Student: The target is a SET domain-containing protein from Bacteria, and the sequence here may be one domain of it. The binder is a nanobody, numbered sequentially along the chain shown.
Target sequence: MLKLASKVYLSSSKIPNSGRGVFAKENIKKGEIIEVAPILVLIYKDIVDTKWNLLFEYYFWMDDFIVLALGYGSLYNHSKNPNCKYKINREKKTITFTAIKDIKKDEEIVFNYKGTTNPKTPLWFER
Starting nanobody: QVQLVESGGGVVQTGDSLMLSCTVSGHIDRNDYVGWFRQTPRKQREFVAAIRPKDGIPIYGNSVKGRFTVSRDNAKNMVYLRMNSLKPEDTAVYFCAVLKLGGGLRHILDQVEYWGQGTQVTVSS

Computed backbone of the complex, before any changes:
Amino acid sequence: MLKLASKVYLSSSKIPNSGRGVFAKENIKKGEIIEVAPILVLIYKDIVDTKWNLLFEYYFWMDDFIVLALGYGSLYNHSKNPNCKYKINREKKTITFTAIKDIKKDEEIVFNYKGTTNPKTPLWFER
Amino acid sequence: QVQLVESGGGVVQTGDSLMLSCTVSGHIDRNDYVGWFRQTPRKQREFVAAIRPKDGIPIYGNSVKGRFTVSRDNAKNMVYLRMNSLKPEDTAVYFCAVLKLGGGLRHILDQVEYWGQGTQVTVSS
């Protein structure tokens, strides 16, 4: 089920060279779902040879796919010290943003862009 | 522990071609990318190109698309950057890197897991 990001707003990010960021409009508690947005899924191979455009800067990366999140979803910035996490649901074609600590009004909402190895995914290996 | 060792840098002339090599030691994840960044003095490292060893699908940075080719040789654990039609503005230290991509490329530097030591490329007029 989709959830509008009713507690956020866009403004110039305080993170250097990061353009706009997504900020808390009011206090958000740890564990609160900030947004459940729909995603558009593309196969990266289909666009690898196209002329560069701004969308290349905003896709999430998921195996053979790239994902454009609607709503505020592709507009959150990166931090090594995140206050938010995301989870993509492949079956529902949604992305969920969840606070991982209390977020104060006017604080920028950020997540760690760096991907991780999923230990439960079968390994695609040299063996 | 992953080690990245670059080779193939040097001094060339405008219009020349040059190939850089990166030897990858250690285990990388199936979905990791291995690629290249470059840096000039007093500037942030710029993404150049990367390739996923699993299937050879490349990613190219805007400034080099069409001129540079990234490739790999999985049997040798090597990734290559072939640079064609070199210009003086391509002069930089070129770094091999392992990328664990999740979010967008606007924050690509923050998605690097391992860096090499770099190799200098100098393009003369």
What does the nanobody face on this target?

Tutor: Many SET domains transfer methyl groups to lysine side chains. The site here is rich in aromatic residues: W52, F56, Y58, Y59, F60 and W61, with Y113 nearby. Beside them lie an acidic pair, D63 and D64, and a polar patch that includes S18, N77 and H78. In the starting pose, CDR3 covers much of the aromatic and polar surface, while R52 and K54 in CDR2 face the acidic pair. All of this is computed, not measured: the poses come from a structure prediction model, and each effect we discuss rests on how that model rates the interface.

Student: Then let the template be the best design so far, beginning with the starting nanobody. The first trial is G103L, in the middle of CDR3. What does a leucine do there?

Tutor: G103L is predicted to be damaging, so the template stays as it is. G103 pairs backbone to backbone with the target's Y113. L103 keeps that pairing and adds packing on F60, F111 and Y113. The listed contacts look richer, so they don't explain the poorer result.

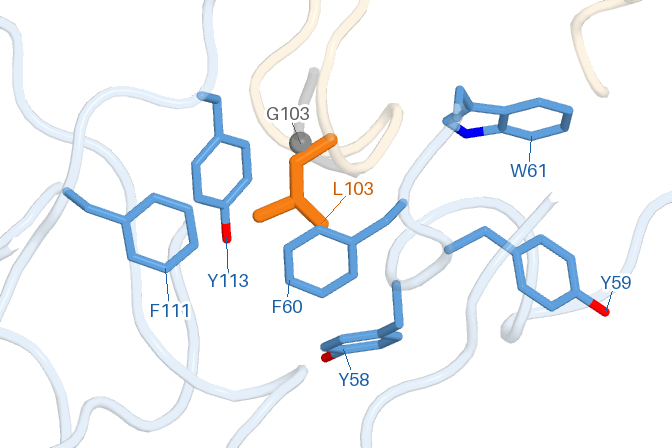
Close-up of G103L, with the old side chain gray, the new one orange and target residues including F60, F111 and Y113 in blue. These views use one predicted model apiece and draw its polar contacts as dashes; the text counts only contacts that most of the models share.

Student: The next trial pairs P58S in CDR2 with R106Y in CDR3. How does the pair fare?

Tutor: It is a far poorer predicted binder than the template, and neither edit is kept. In the template, P58 makes a backbone hydrogen bond to the target's Y44 and packs on V48. R106 does more: its side chain hydrogen-bonds to the backbone of S18 and to N77, its backbone pairs with E57, and it packs on E57 and Y58. The model finds no reliable pose for the variant, so there are no new contacts to compare. Losing arginine's positive charge beside E57 may matter, but the trial can't separate the two edits.

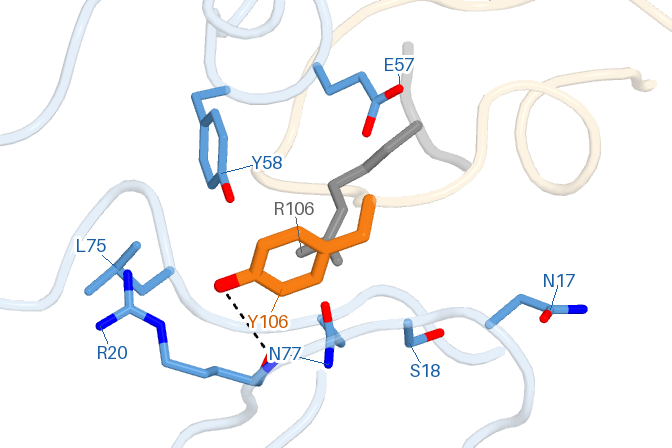
Close-up of R106Y, with target residues including S18, E57, Y58 and N77.

Student: What about H107S, a single edit in CDR3?

Tutor: Predicted affinity decreases sharply, and H107 stays. The histidine hydrogen-bonds to the target's N77 and packs on N77, H78 and Y113. S107 retains only the packing on H78. Serine is probably too small to replace the histidine ring here, and since the edit is alone, the loss belongs to it.

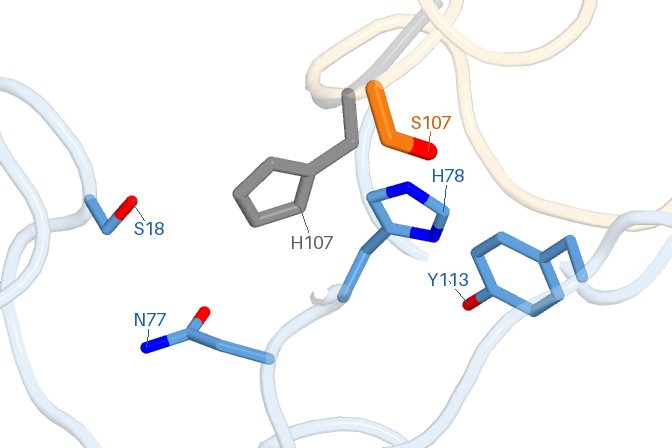
Close-up of H107S, with target residues S18, N77, H78 and Y113.

Student: Now K54N in CDR2 comes together with R106Q and D110R in CDR3. Does the combination hold?

Tutor: No, it is predicted to bind much more weakly, and the template is unchanged. K54 forms a salt bridge with the target's D64, and N54 has no steady contact in its place. Q106 still reaches S18, Y58 and N77, but the backbone pairing with E57 is gone. D110 packs on H78, whereas R110 hydrogen-bonds to S18 and to the backbone of H78. The whole pose also shifts, and N31 and R52 lose their hydrogen bonds to D63. Replacing a charged lysine with a neutral asparagine plausibly hurts beside an acidic pair, though the share of each edit is unknown.

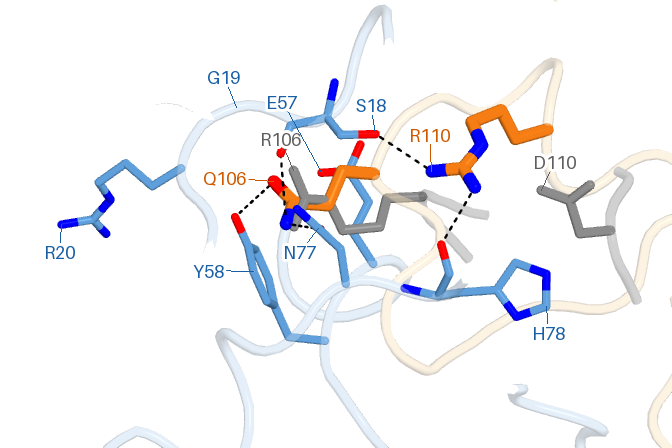
Close-up of R106Q and D110R, with target residues including S18, E57, Y58, N77 and H78.

Student: G103L returns, this time with N31Y in CDR1. Does the company change anything?

Tutor: The pair is still expected to hurt, so both positions revert. N31 hydrogen-bonds to the target's D63 and packs on it, while Y31 finds no steady contact. L103 packs on F60, F111 and Y113, but the backbone pairing with Y113 is lost and the pose shifts. Tyrosine is much bulkier than asparagine and may not fit in N31's place, but the result can't be assigned to either edit.

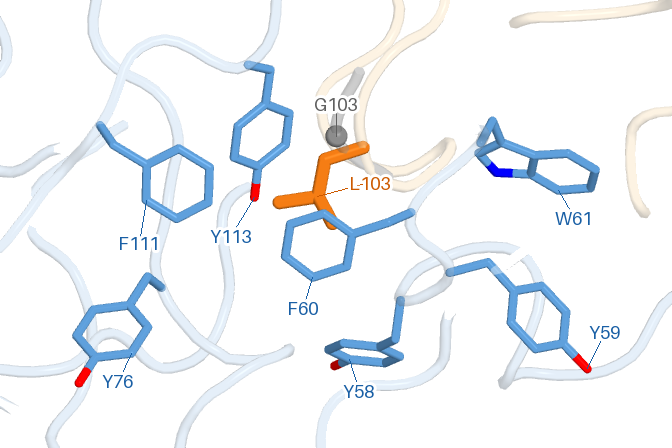
Close-up of G103L in the variant that also carries N31Y, with target residues including F60, F111 and Y113.

Student: The next trial makes gentler swaps: I59V in CDR2, with L101V and D110E in CDR3. Are such small changes tolerated?

Tutor: Not together: the variant is predicted to be severely damaging, and none of the edits is carried forward. I59 packs on the target's Y44 and W61, and V59 keeps only W61. L101 packs on W61, as V101 does. E110 still packs on H78 and gains a salt bridge with K80. The smaller valines probably fill the greasy surface less well, and the new salt bridge doesn't make up the difference.

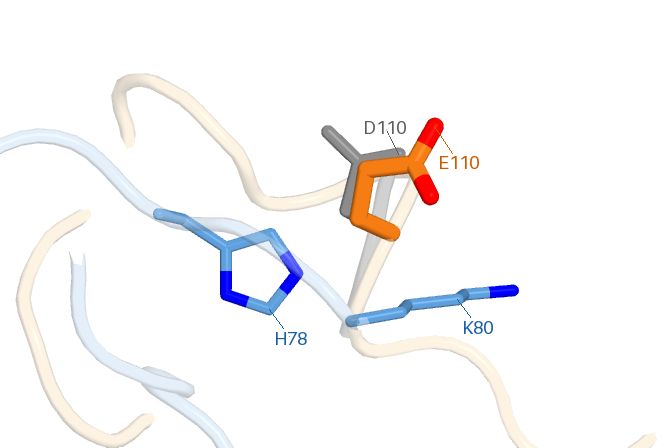
Close-up of D110E, with target residues H78 and K80.

Student: Then I59M in CDR2, with L105S and V112I in CDR3?

Tutor: This is a much poorer predicted binder, and the template stands. I59 packs on the target's Y44 and W61. L105 packs on W61 and pairs backbone to backbone with E57, while V112 has only marginal contact with K114. The model settles on no dependable pose, so the new contacts can't be read. One likely factor is polar S105 facing an aromatic surface, but that is only an inference from a mixed trial.

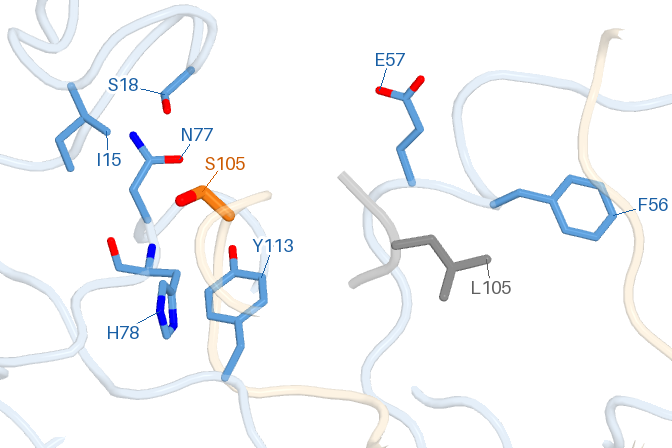
Close-up of L105S, the variant laid onto the earlier design's pose, with target residues including F56, E57 and N77.

Student: What happens with R30K in CDR1, I57L in CDR2 and R106S in CDR3?

Tutor: Predicted affinity drops by a wide margin, and all three positions revert. R30 only grazes the target's L123 and W124, and I57 packs on Y44 and K45. R106 holds the contacts with S18, E57, Y58 and N77 described earlier. Again the variant has no trustworthy pose. Short, neutral S106 can't offer arginine's reach or charge, which may contribute, but the edits aren't separated.

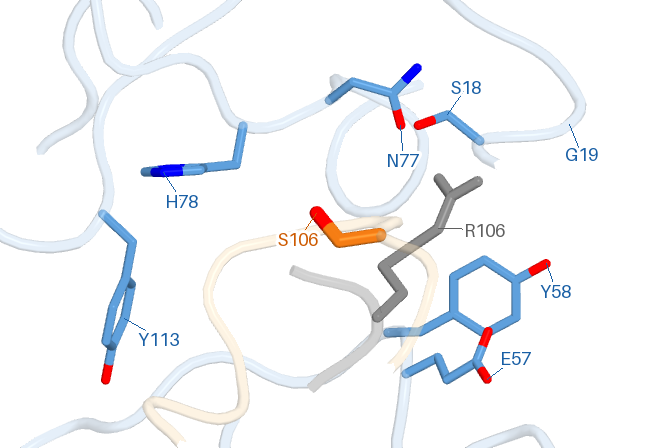
Close-up of R106S, with target residues including S18, E57, Y58 and N77.

Student: I59P in CDR2 now joins L105I in CDR3. Isoleucine is at least still hydrophobic. Is that enough?

Tutor: Not in this pairing, which is predicted to bind far more weakly and is set aside. I59 packs on Y44 and W61, and L105 on W61, with its backbone paired to E57. No confident placement emerges for the variant, so the contacts can't show which edit matters more. Proline restricts the backbone, which may disturb CDR2.

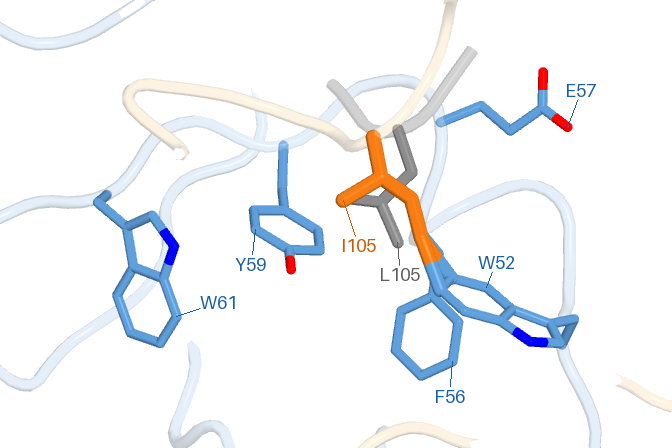
Close-up of L105I, with target residues W52, F56, E57, Y59 and W61.

Student: P58 comes up again, now alone, as P58T. What does threonine do in CDR2?

Tutor: P58T is a better predicted binder, and it becomes part of the template. The contacts don't explain why: T58 loses the backbone hydrogen bond to the target's Y44 and has only slight contact with V48. Elsewhere, K100 gains packing on K114, which hardly looks like a reason, since both are positively charged.

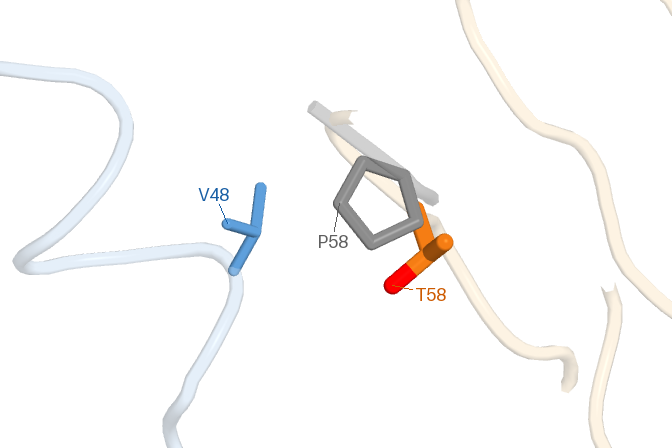
Close-up of P58T, with target residue V48.

Student: On this T58 template, the next trial brings N31Y in CDR1, I57V in CDR2 and G103S in CDR3. How do they do?

Tutor: They are predicted to be heavily damaging, so the T58 template remains. Y31 again lacks steady contact where N31 bonds to D63. I57 packs on the target's Y44 and V48, and V57 keeps only Y44. S103 packs on F60 and Y113 but gives up the backbone pairing with Y113. The pose shifts, and K54 loses its salt bridge with D64. That lost charge pairing is a plausible part of the decline, though no single edit can be blamed.

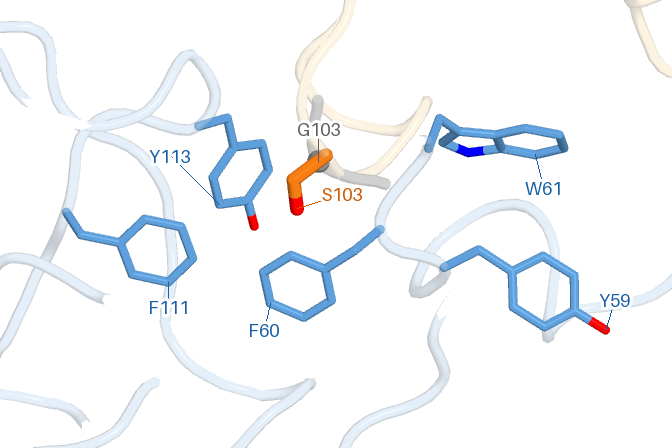
Close-up of G103S, with target residues Y59, F60, W61, F111 and Y113.

Student: Does G103L alone fare differently now that T58 is in place?

Tutor: No, it is expected to hurt, and by a larger step than on the starting nanobody. G103 stays. L103 packs on F60, F111 and Y113 but loses the backbone pairing with Y113. D29 loses a hydrogen bond to the backbone of N118, and K100 loses its backbone pairing with G115. R106 gains a hydrogen bond to the backbone of E57. The lost polar contacts may outweigh the added greasy packing.

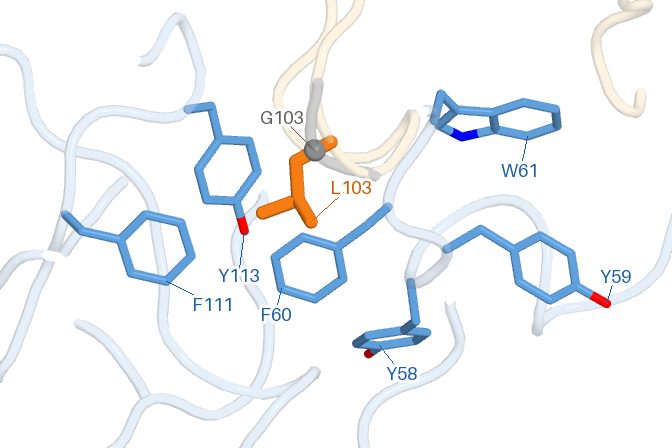
Close-up of G103L on the template carrying P58T, with target residues including F60, F111 and Y113.

Student: Next, G103L appears with P53V in CDR2 and L105F in CDR3. What does this combination do?

Tutor: It is predicted to be advantageous, and all three edits join P58T in the template. L103 now packs on H78 as well as F60, F111 and Y113. L105 packs on the target's F56 and W61, and F105 keeps both, adds W52 and retains the backbone pairing with F56. An aromatic ring plausibly suits that aromatic surface. The losses at D29 and K100 recur, yet the outcome reverses, so L103 depends on its partners. Whether F105, V53 or both make the difference is open, and position 53 has no steady target contact before or after.

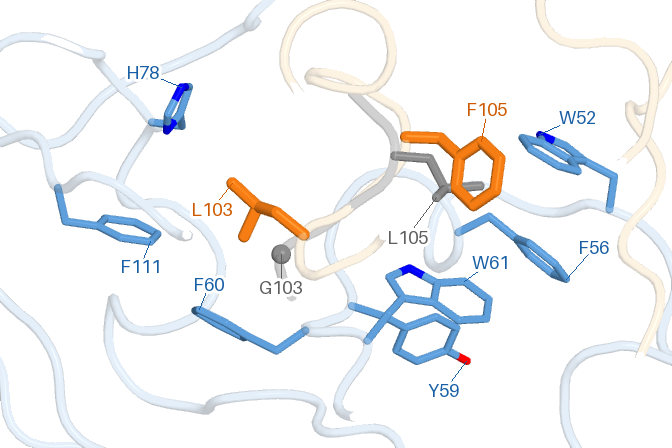
Close-up of G103L and L105F, with target residues including W52, F56, F60, W61 and H78.

Student: The following trial has I28V in CDR1 and L99I in CDR3. Do such similar side chains matter?

Tutor: Together they are predicted to bind more tightly, and both are carried forward. Neither position has steady contact with the target before or after, so the contacts offer no explanation.

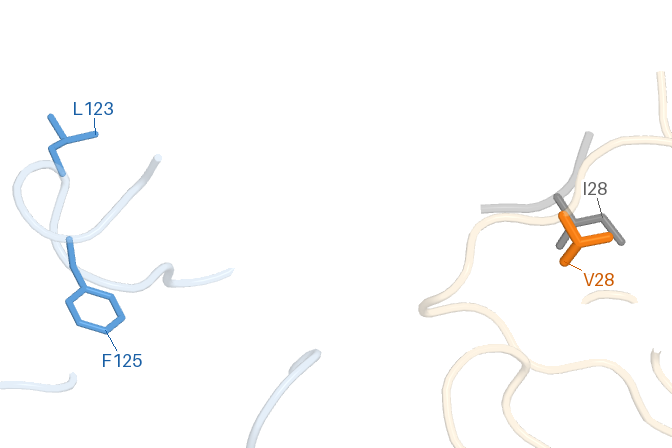
Close-up of I28V, with target residues L123 and F125.

Student: Now N31Q in CDR1 and F105R in CDR3, on that updated template?

Tutor: Predicted affinity decreases greatly, so N31 and F105 stay. N31 bonds to D63 and packs on it, and F105 packs on W52, F56 and W61. The variant yields no reliable pose. Putting a charged arginine in place of an aromatic ring is a likely problem, but N31Q may contribute too.

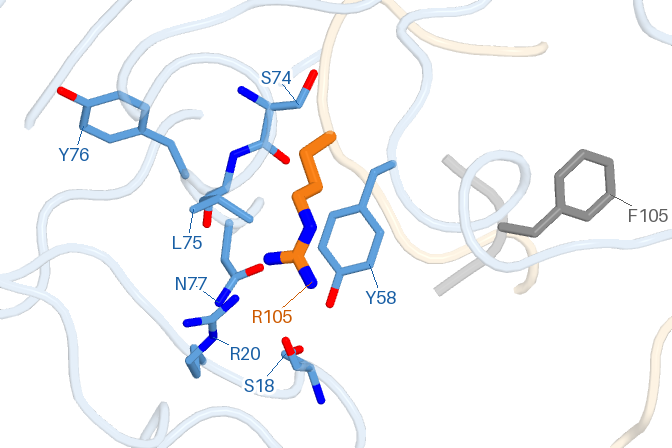
Close-up of F105R, the variant laid onto the earlier design's pose, with target residues including S18, Y58, L75 and N77.

Student: Which design stands as the overall best?

Tutor: The one carrying I28V, P53V, P58T, L99I, G103L and L105F. It is predicted to bind far more tightly than the starting nanobody, with a confident modelled interface.
Final nanobody: QVQLVESGGGVVQTGDSLMLSCTVSGHVDRNDYVGWFRQTPRKQREFVAAIRVKDGITIYGNSVKGRFTVSRDNAKNMVYLRMNSLKPEDTAVYFCAVIKLGLGFRHILDQVEYWGQGTQVTVSS

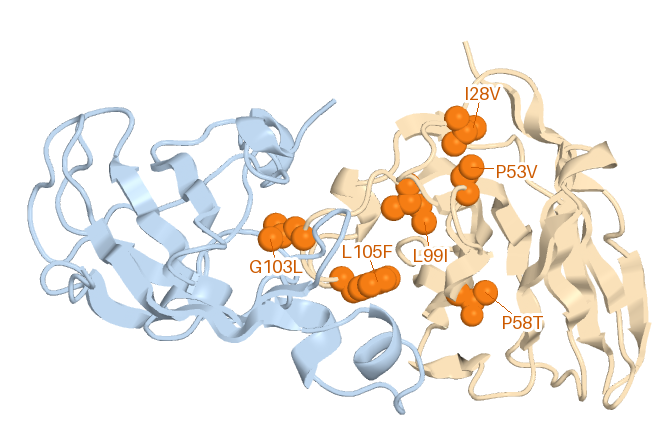
The whole final complex, with the target pale blue, the nanobody pale orange and the side chains that differ from the start as orange spheres.

Student: So what does this target want from a binder?

Tutor: The predictions favor a CDR3 that meets the aromatic surface with large hydrophobic side chains. At 105, phenylalanine sits in the best design, facing W52, F56 and W61, while serine, isoleucine and arginine appear only in losing combinations. L101 on W61 and I59 on V48 and W61 also seem worth keeping, though their replacements are never tested alone. Leucine at 103 needs the right company: alone it is predicted to hurt on both templates tried.

The polar patch favors H107, the clearest case, because H107S fails alone. It also appears to favor R106, which reaches S18, E57 and N77; tyrosine, glutamine and serine there all come in losing trials, always with other edits. Near the acidic pair, N31 suits D63 and the positive K54 suits D64, with the same doubt about mixed trials.

What to avoid, then, is shrinking H107, trading R106 for a neutral side chain, or placing polar or charged groups at 105. Threonine at 58 is favored on its own, and the gain from V28 and I99 comes without steady target contact, so a contact list alone doesn't foretell every prediction.